Scientist: How does an antibody grip a site made largely of loops, where positive and negative charges lie among aromatic rings and methionines? That is the problem posed by this phage head-tail adaptor from Bacillaceae.

The target sequence is: MRLTKTVYLLGEGEEVLVGWNDFGEPIYETISTKIPIQCEIEPYSSKLAENRYGIIVDVQYRLFTKPDERLKLGEKIEYKDKNYTITGVMDFDRHYEVLIKKDDA

The starting antibody Fv is: VH: EVQLVQSGAEVKKPGESLKISCKGSGYTFTSYFIGWVRQMPGKGLEWMGDIDPSDSDIYYSEKFKVQVTISADKSISTAYLQWSSLKASDTAMYYCARHGKFGQYAFPYWGQGTLVTVSS VL: DIVMTQTPLSLSVTPGQPASISCRSSQSLLKGYENRGLHWYLQKPGQSPQLLIYEVSNRFEGVPDRFSGSGSGTDFTLKISRVEAEDVGVYYCMQSLHDPYTFGQGTKVEIK

The two are predicted to dock like this:
């Protein structure tokens, strides 16, 4: 099944030493990893999620992906430079249907 | 218009090899699974397996996994079903069928069938 | 493997009369609150199978509205409100929720 869109699964941030301040204290910067996930993506809603899956969750998009155990509730997704949180993962043996909600900026 | 065109009928002897084909047209070949379904004479339908033409991922029924090989050539939009050594019990009609979109695993489109006859 | 059991295996119907075909699965086909992966096909004499109903109750494009599907869990029904001569053939249910995909034995529908 050809998947035509890419979203990015965001890992935990890693602190990287980038310098020292005027007081000699280390300055750290958080760098997150991005894992590309091939998918199809469509607008979705909490009402549709309740009707289809019987769950009450906040949703702005539904993804169709190949099975990937890294896609779990609470994980972060970047799509078109915006951040989302996974609020549903439905396993249908050969594919996942993944629900994501937009995070606050 | 979606079409699946299968190769012509085959008459074979036991022990011979065979590769039959299913050419898809009227859609993006790599976007949909192609399944193979057997119908023995006077019998019902049996799912043999599916292939994802985009990456050649294959889902076999355990009954058929060691008896046949499913493959595809996406450059010519064609799926294949093949036997290395035919048996008389392989005599049947073989259909290819295309899945629906977005993880919909119904078969909305079917080929015309390839009759394979294996006899001494 | 999920066993799909159809009843009746053969049905003889007077033209214009209703027909009903039952399909029972050995395991529930519920996923969440929705039944999924139950489909109905018709194979007319000498032809390839054709999809009638997908996901329990949705008519495929071009299928007349005299065909309807219903059911839940393990019990599913295909109904033909008024059987016509063109409806003769063998009807199959199929589940595609779990590998391997499995068909019912078929129900042959004939006109009296």
């Amino acid at each position: 099944m050809r998947l035509t869109k890419t979203v990015y699964l965001l890992g935990e941030g890693e602190e990287v030493l980038v310098g020292w301040n005027d007081f000699g204290e280390p300055i750290y910067e958080t760098i997150s990893t991005k894992i590309p996930i091939q998918c199809e993506i469509e607008p979705y809603s909490s009402k549709l999620a309740e009707n289809r899956y019987g769950i009450i969750v906040d949703v702005q998009y539904r993804l169709f992906t190949k099975p990937d155990e890294r896609l779990k509730l609470g994980e972060k997704i970047e799509y078109k430079d915006k951040n989302y949180t996974i609020t549903g993962v439905m396993d249908f043996d050969r594919h996942y249907e993944v629900l994501i909600k937009k995070d606050d900026a | 218009e979606v079409q699946l065109v299968q190769s012509g009928a085959e008459v074979k002897k036991p022990g011979e090899s065979l590769k039959i084909s299913c050419k898809g047209s009227g859609y993006t070949f790599t976007s949909y699974f192609i399944g193979w379904v057997r119908q023995m004479p006077g019998k019902g339908l049996e799912w043999m397996g599916d292939i994802d033409p985009s990456d050649s991922d294959i889902y076999y029924s355990e009954k058929f996994k060691v008896q046949v090989t499913i493959s595809a050539d996406k450059s010519i939009s064609t799926a294949y079903l093949q036997w290395s050594s035919l048996k008389a019990s392989d005599t049947a009609m073989y259909y290819c069928a295309r899945h629906g979109k977005f993880g919909q695993y119904a078969f909305p489109y079917w080929g015309q069938g390839t009759l394979v006859t294996v006899s001494s | 493997d999920i066993v799909m059991t159809q009843t009746p295996l053969s049905l003889s119907v007077t033209p214009g009369q209703p027909a009903s075909i039952s399909c029972r699965s050995s395991q529930s086909l519920l996923k969440g609150y929705e039944n999924r992966g139950l489909h109905w096909y018709l194979q007319k004499p000498g032809q390839s199978p054709q999809l009638l109903i997908y996901e329990v109750s949705n008519r495929f494009e071009g299928v007349p509205d005299r065909f309807s599907g219903s059911g839940s869990g393990t019990d599913f029904t295909l109904k033909i409100s008024r059987v016509e001569a063109e409806d003769v053939g063998v009807y199959y249910c199929m589940q595609s929720l779990h590998d391997p995909y499995t068909f019912g034995q078929g129900t042959k529908v004939e006109i009296k």

Colleague: The binder has to pair charges and cover nonpolar surface without burying polar groups that lack partners. Structures and outcomes alike come from computation, not experiment. Numbering runs sequentially along each chain, and each design is built on and compared with the current lead, initially the starting Fv.

Scientist: What happens with heavy-chain D to Y at position 52, plus light-chain K to E at position 31 and Y to T at position 33?

Colleague: Computed binding goes down. Originally, heavy-chain D52 in CDR-H2 hydrogen-bonds to the target's M1 backbone and pairs with its K66. In CDR-L1, K31 contacts target D91 and F92, and Y33 lies against target G54. The variant has no reliable pose, so lost charge pairing is only a possible cause.

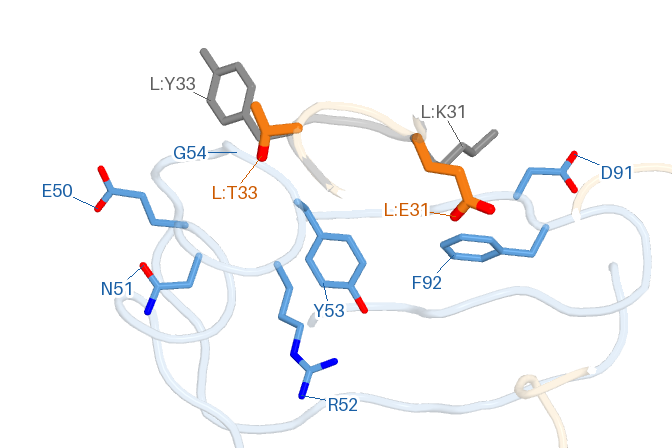
Light-chain Y to T at position 33 and K to E at position 31, overlaid on the earlier pose near target G54, D91 and F92, with old side chains gray, new ones orange and target residues blue. In every panel, a dashed line is a polar contact in that particular model; the description keeps to bonds found in a majority of the models.

Scientist: And heavy-chain F to Y at position 33, D to S at position 50 and S to L at position 54?

Colleague: That is predicted to destabilize the complex. Heavy-chain F33 in CDR-H1 rests against target M1 and R94, while in CDR-H2, D50 forms a salt bridge with that arginine and S54 hydrogen-bonds to the M1 backbone. Serine lacks the charge and leucine the hydroxyl, which may matter, but the new arrangement is uncertain.

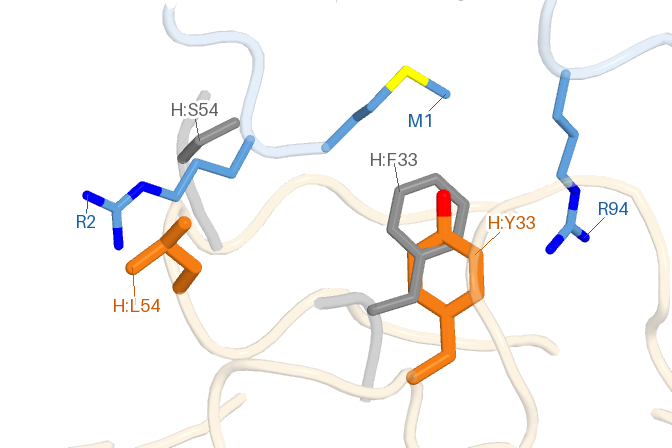
Heavy-chain F to Y at position 33 and S to L at position 54, with target M1, R2 and R94.

Scientist: What about heavy-chain F to N at position 33 with light-chain R to K at position 36?

Colleague: The predicted effect is neutral. Heavy-chain N33 gives up target R94 but adds a hydrogen bond to the M1 backbone. In CDR-L1, R36 contacts target F92 and pairs with E97, whereas the lysine sits near the target's like-charged R52. Gains and losses may cancel.

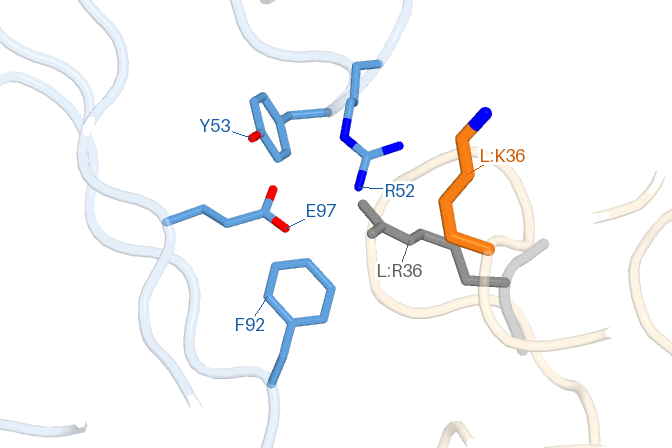
Light-chain R to K at position 36, with target R52, F92 and E97.

Scientist: In CDR-H3, how do heavy-chain F to L at position 102 and G to H at position 103 fare?

Colleague: Computed binding stays about level. Heavy-chain F102 covers target E40 and F64, while leucine only grazes F64. The histidine, replacing a glycine with little contact, settles against target F64 and H95, perhaps making up for the missing ring.

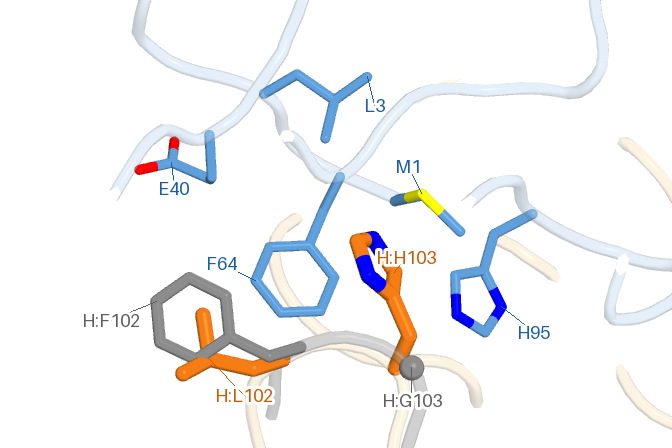
Heavy-chain F to L at position 102 and G to H at position 103, with target E40, F64 and H95.

Scientist: And light-chain K to H at position 31 with Y to L at position 101?

Colleague: The modelled interaction is essentially unchanged. Histidine preserves the lysine's contacts with target D91 and F92. In CDR-L3, leucine loses the tyrosine's hydrogen bond and most of its packing with target R94, but light-chain D99 gains a backbone hydrogen bond to target D93, possibly compensating.

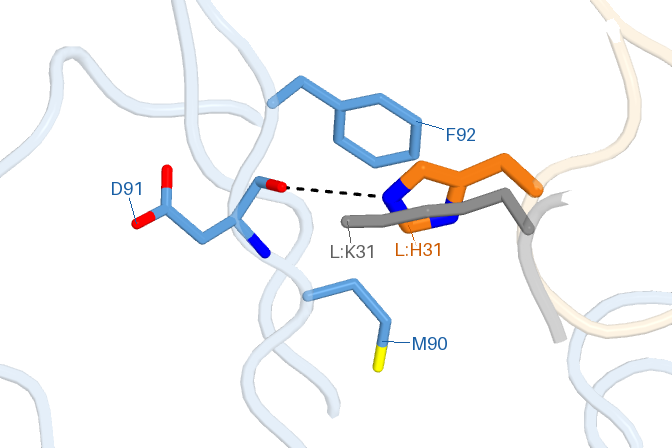
Light-chain K to H at position 31, with target D91 and F92.

Scientist: What follows from heavy-chain S to N at position 31, D to K at position 50 and Y to R at position 59?

Colleague: The predicted effect is negative. Heavy-chain S31 only brushes target M1 and R2, but heavy-chain D50 and Y59 both hold target R94. Placing positive charges around that arginine plausibly repels it, though no dependable pose confirms this.

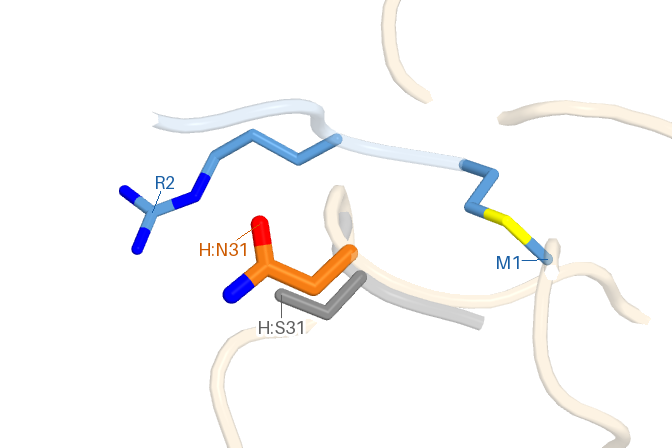
Heavy-chain S to N at position 31, overlaid on the earlier pose beside target M1 and R2.

Scientist: How about heavy-chain S to Y at position 54 and F to Y at position 102, with light-chain E to R at position 34?

Colleague: Computed binding goes up, and this design becomes the current lead. Heavy-chain Y102 keeps its ring against target E40 and F64, reaches M1 and hydrogen-bonds to the R2 backbone, as an added hydroxyl allows. Heavy-chain Y54 trades its hydrogen bond to target M1 for packing, while light-chain R34 loses the glutamate's contact with target R52. Nearby, heavy-chain D55 gains a bond to the M1 backbone and D52 loses target K66. No edit can be credited alone.

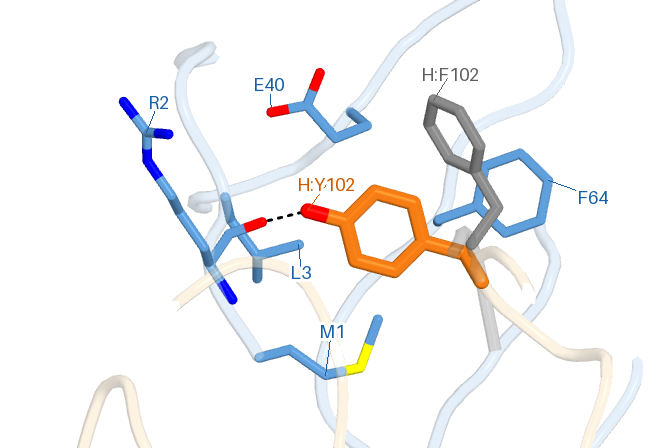
Heavy-chain F to Y at position 102, with target M1, R2, E40 and F64.

Scientist: From there, what of heavy-chain F to D at position 33 and light-chain K to D at position 31?

Colleague: The modelled interaction gets weaker. Light-chain K31 has no lasting contact in the current lead, and aspartate gains a salt bridge to target R52 and packing against F92. However, heavy-chain D33 scarcely reaches target R94, which the phenylalanine covers. That loss may outweigh the gain.

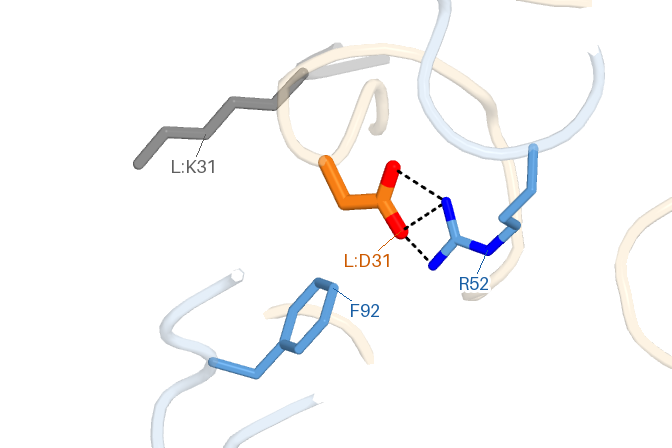
Light-chain K to D at position 31 near target R52 and F92, with the old binder overlaid on the new pose.

Scientist: Suppose light-chain K to D at position 31 comes with heavy-chain I to K at position 58 instead?

Colleague: Computed binding goes down here too. Light-chain D31 meets target F92 without the salt bridge. Heavy-chain position 58, in CDR-H2, makes no persistent target contact with either side chain, so the contacts leave this result unexplained.

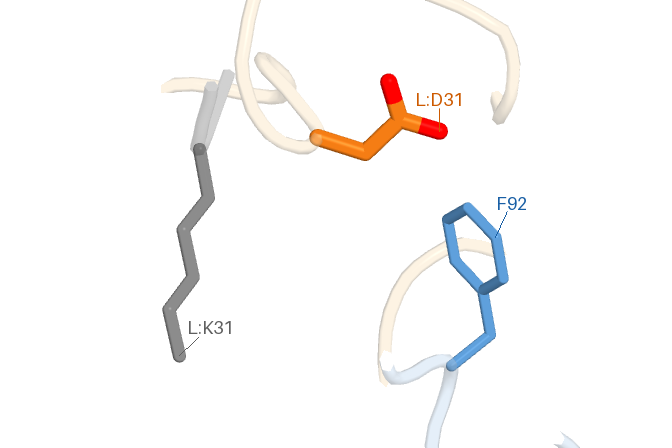
Light-chain K to D at position 31, beside target F92.

Scientist: What do heavy-chain D to L at position 52 and light-chain D to F at position 99 do?

Colleague: They are predicted to destabilize the complex greatly. Leucine loses the aspartate's hydrogen bond to the target's M1 backbone, and heavy-chain D55 and Y102 lose their bonds to the same terminal segment. In CDR-L3, F99 contacts target D93 and R94, but the salt bridge to R94 is gone. Nonpolar bulk seems a poor substitute for these polar links.

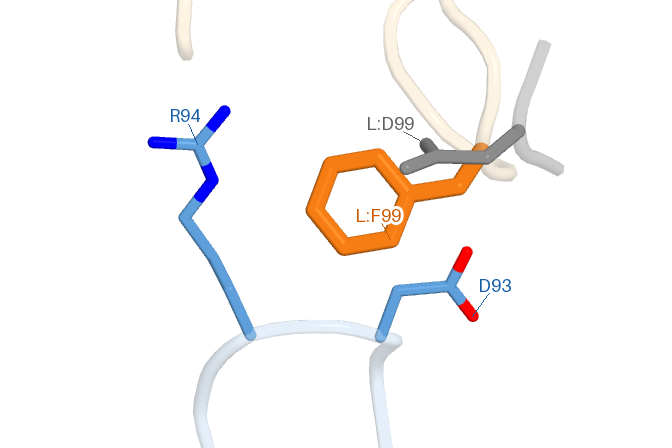
Light-chain D to F at position 99, with target D93 and R94.

Scientist: And heavy-chain K to D at position 101 together with light-chain K to D at position 31?

Colleague: The predicted effect is positive, and both edits join the current lead. Neither lysine holds the target, whereas heavy-chain D101 in CDR-H3 pairs with target R2 and light-chain D31 with target R52. Heavy-chain T30 and S31 also gain backbone hydrogen bonds to the target's N-terminal segment, as heavy-chain Y54 and D55 release it. Matching the arginines probably helps, though D31 also appears in weaker designs and is no guarantee.

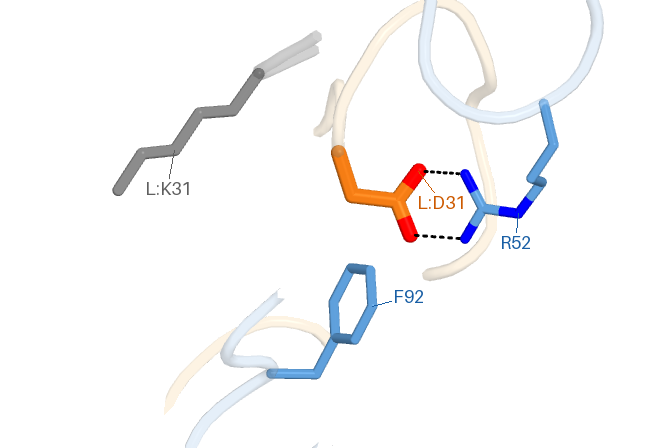
Light-chain K to D at position 31, with target R52 and F92 and the old binder superimposed on the new pose.

Scientist: What about heavy-chain D to E at position 55 and Y to W at position 102, plus light-chain Y to S at position 33?

Colleague: Computed binding goes down sharply. Heavy-chain E55 retains the salt bridge to target K66. Tryptophan still covers target E40 and F64 but loses the tyrosine's hydrogen bond to R2, and the backbone bonds from heavy-chain T30 and S31 disappear. Light-chain S33 gives up most packing against target Y53 and G54. The larger ring may displace the target's N-terminus, but the serine could also contribute.

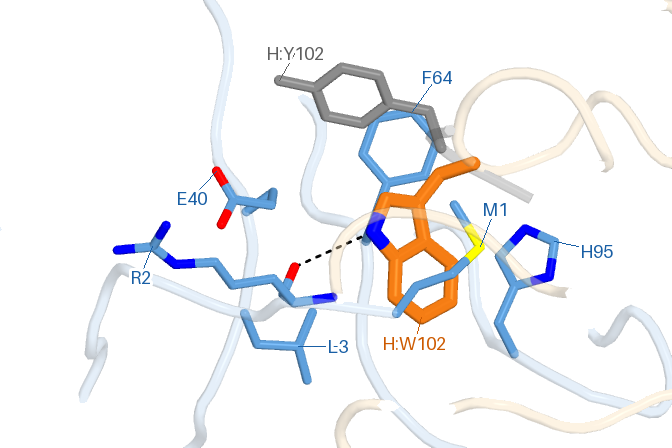
Heavy-chain Y to W at position 102, with target M1, R2, E40 and F64.

Scientist: How does heavy-chain F to W at position 33 fare with light-chain Y to N at position 33?

Colleague: The modelled interaction gets much weaker. Despite its size, tryptophan keeps only target M1 and loses R94. Asparagine merely skims target Y53 and G54, where the light-chain tyrosine rests. Both chains thus give up aromatic packing, a likely cost.

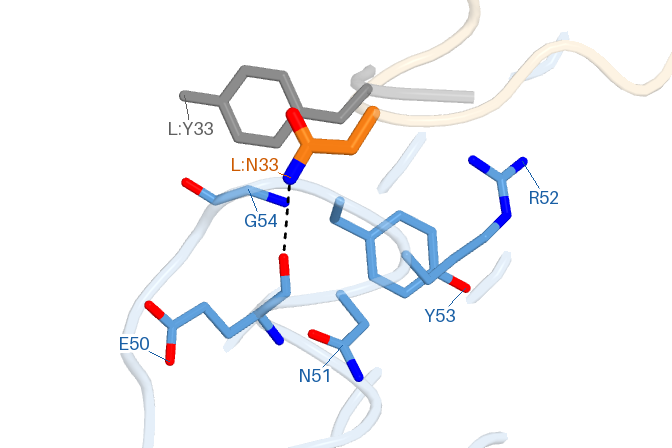
Light-chain Y to N at position 33, with target N51, R52, Y53 and G54.

Scientist: And heavy-chain Y to N at position 105 with light-chain D to R at position 31?

Colleague: The predicted effect is strongly negative. In CDR-H3, Y105 lies against target R94 and hydrogen-bonds to H95, while asparagine holds neither. Light-chain R31 leaves target R52 for D91, F92 and a salt bridge with D93. The backbone bonds from heavy-chain T30 and S31 vanish again, so a wider shift may outweigh the new contacts.

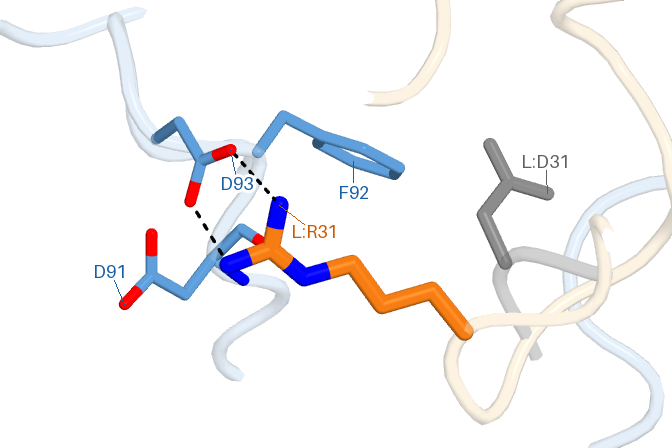
Light-chain D to R at position 31 near target D91, F92 and D93, with the old binder overlaid on the new pose.

Scientist: What comes of heavy-chain D to V at position 50 and light-chain L to R at position 97?

Colleague: Computed binding goes down steeply. Valine cannot replace heavy-chain D50's salt bridge to target R94. Light-chain L97, in CDR-L3, only grazes target D93, and without a trustworthy pose there is no evidence that the new arginine pairs with that acid.

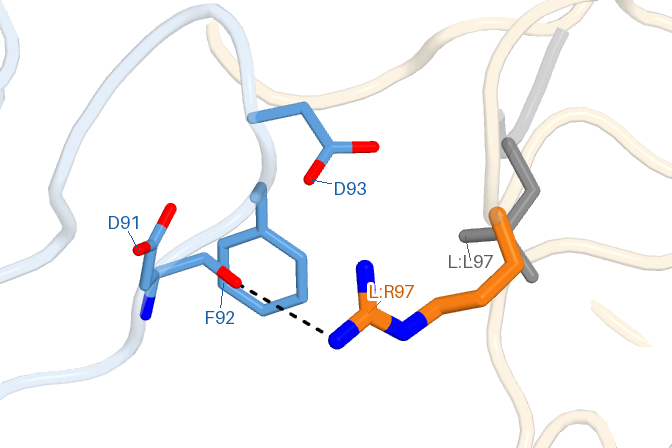
Light-chain L to R at position 97, with target D91, F92 and D93.

Scientist: How about heavy-chain Y to W at position 105 and light-chain D to W at position 99?

Colleague: This pair is predicted to destabilize the complex severely. Both original residues engage target R94, the tyrosine by packing and the aspartate by charge. The tryptophans may crowd it while removing a charge partner, though their placement is unresolved.

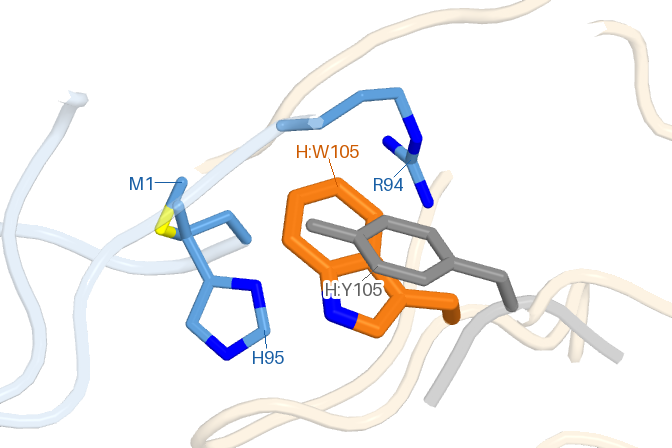
Heavy-chain Y to W at position 105, with target M1, R94 and H95.

Scientist: What happens with heavy-chain H to Q at position 99 and A to G at position 106?

Colleague: The modelled interaction gets stronger, so both CDR-H3 edits enter the current lead. Position 99 only brushes target R94 before and after, and position 106 has no stable contact. Light-chain R34 gains a hydrogen bond to the target's N51 backbone, yet heavy-chain D50 and Y105 lose packing against R94, and Y105 loses its bond to target H95. These contacts do not explain the gain, although the loop may settle differently.

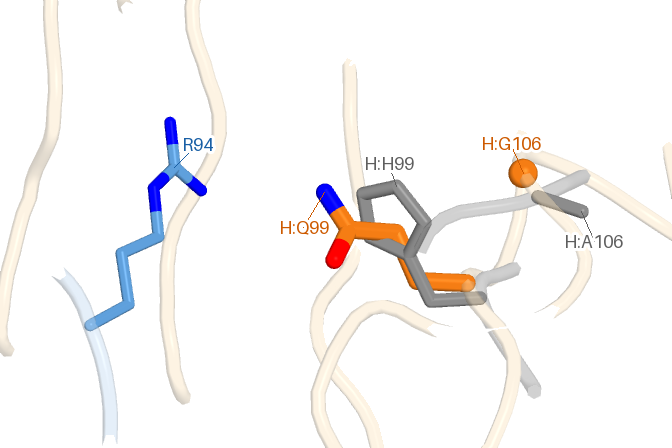
Heavy-chain H to Q at position 99 and A to G at position 106, with target R94.

Scientist: And heavy-chain Y to W at position 54 and Y to N at position 102, with light-chain R to Y at position 34?

Colleague: Computed binding goes far down. In the current lead, heavy-chain Y54 touches target L3, light-chain R34 bonds to target N51, and heavy-chain Y102 nestles among target M1, R2, E40, F64 and H95. Asparagine probably cannot fill that space, but no credible pose emerges to separate the edits.

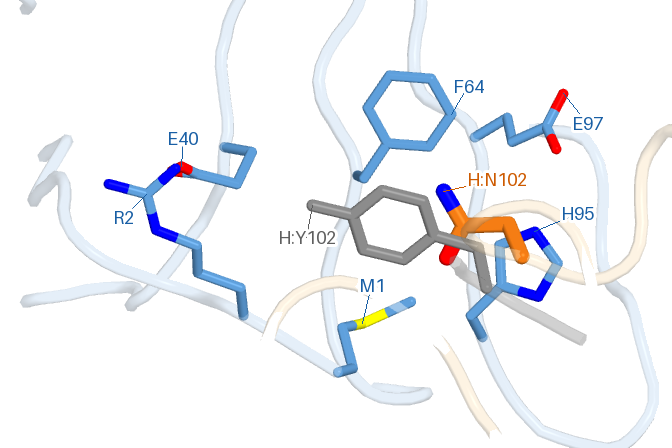
Heavy-chain Y to N at position 102, with target M1, R2, E40, F64 and H95.

Scientist: Which design is best overall?

Colleague: The one carrying heavy-chain Y54, Q99, D101, Y102 and G106 with light-chain D31 and R34. Its predicted binding is far stronger than the starting Fv's, and its interface is modelled with confidence.

Its sequence is: VH: EVQLVQSGAEVKKPGESLKISCKGSGYTFTSYFIGWVRQMPGKGLEWMGDIDPYDSDIYYSEKFKVQVTISADKSISTAYLQWSSLKASDTAMYYCARQGDYGQYGFPYWGQGTLVTVSS VL: DIVMTQTPLSLSVTPGQPASISCRSSQSLLDGYRNRGLHWYLQKPGQSPQLLIYEVSNRFEGVPDRFSGSGSGTDFTLKISRVEAEDVGVYYCMQSLHDPYTFGQGTKVEIK

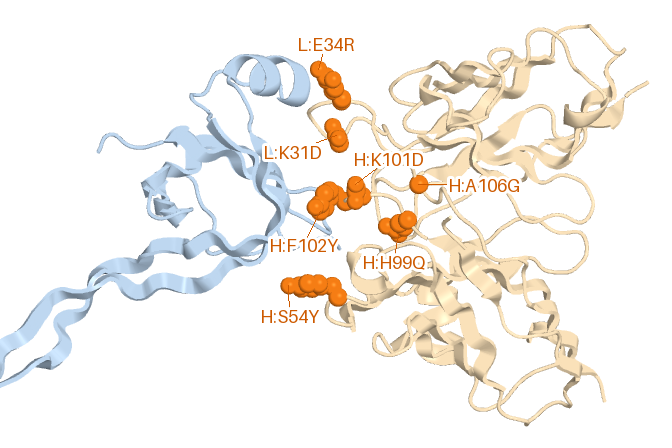
The whole final complex, with the target pale blue, the binder pale orange and side chains that differ from the start as orange spheres.

Scientist: So what does this target want from a binder?

Colleague: The predictions favor acids facing its basic residues: heavy-chain D50 and light-chain D99 at target R94, heavy-chain D52, D55 and D57 at target K66, and heavy-chain D101 at target R2. Light-chain D31 is less certain, since its salt bridge does not persist in the final model.

They also favor aromatic packing, with heavy-chain F33 and Y59 and light-chain Y101 around target R94, and light-chain Y33 against target Y53, M90 and F92. Heavy-chain Y102 offers both a ring for target F64 and a hydrogen bond to the N-terminal backbone, which heavy-chain T30 and S31 also hold.

They disfavor removing the acids at heavy-chain positions 50 and 52 or light-chain position 99, shrinking light-chain Y33, and putting tryptophan at heavy-chain positions 33, 102 or 105. Because every design combines edits, these are patterns across designs, and no single residue's effect is isolated.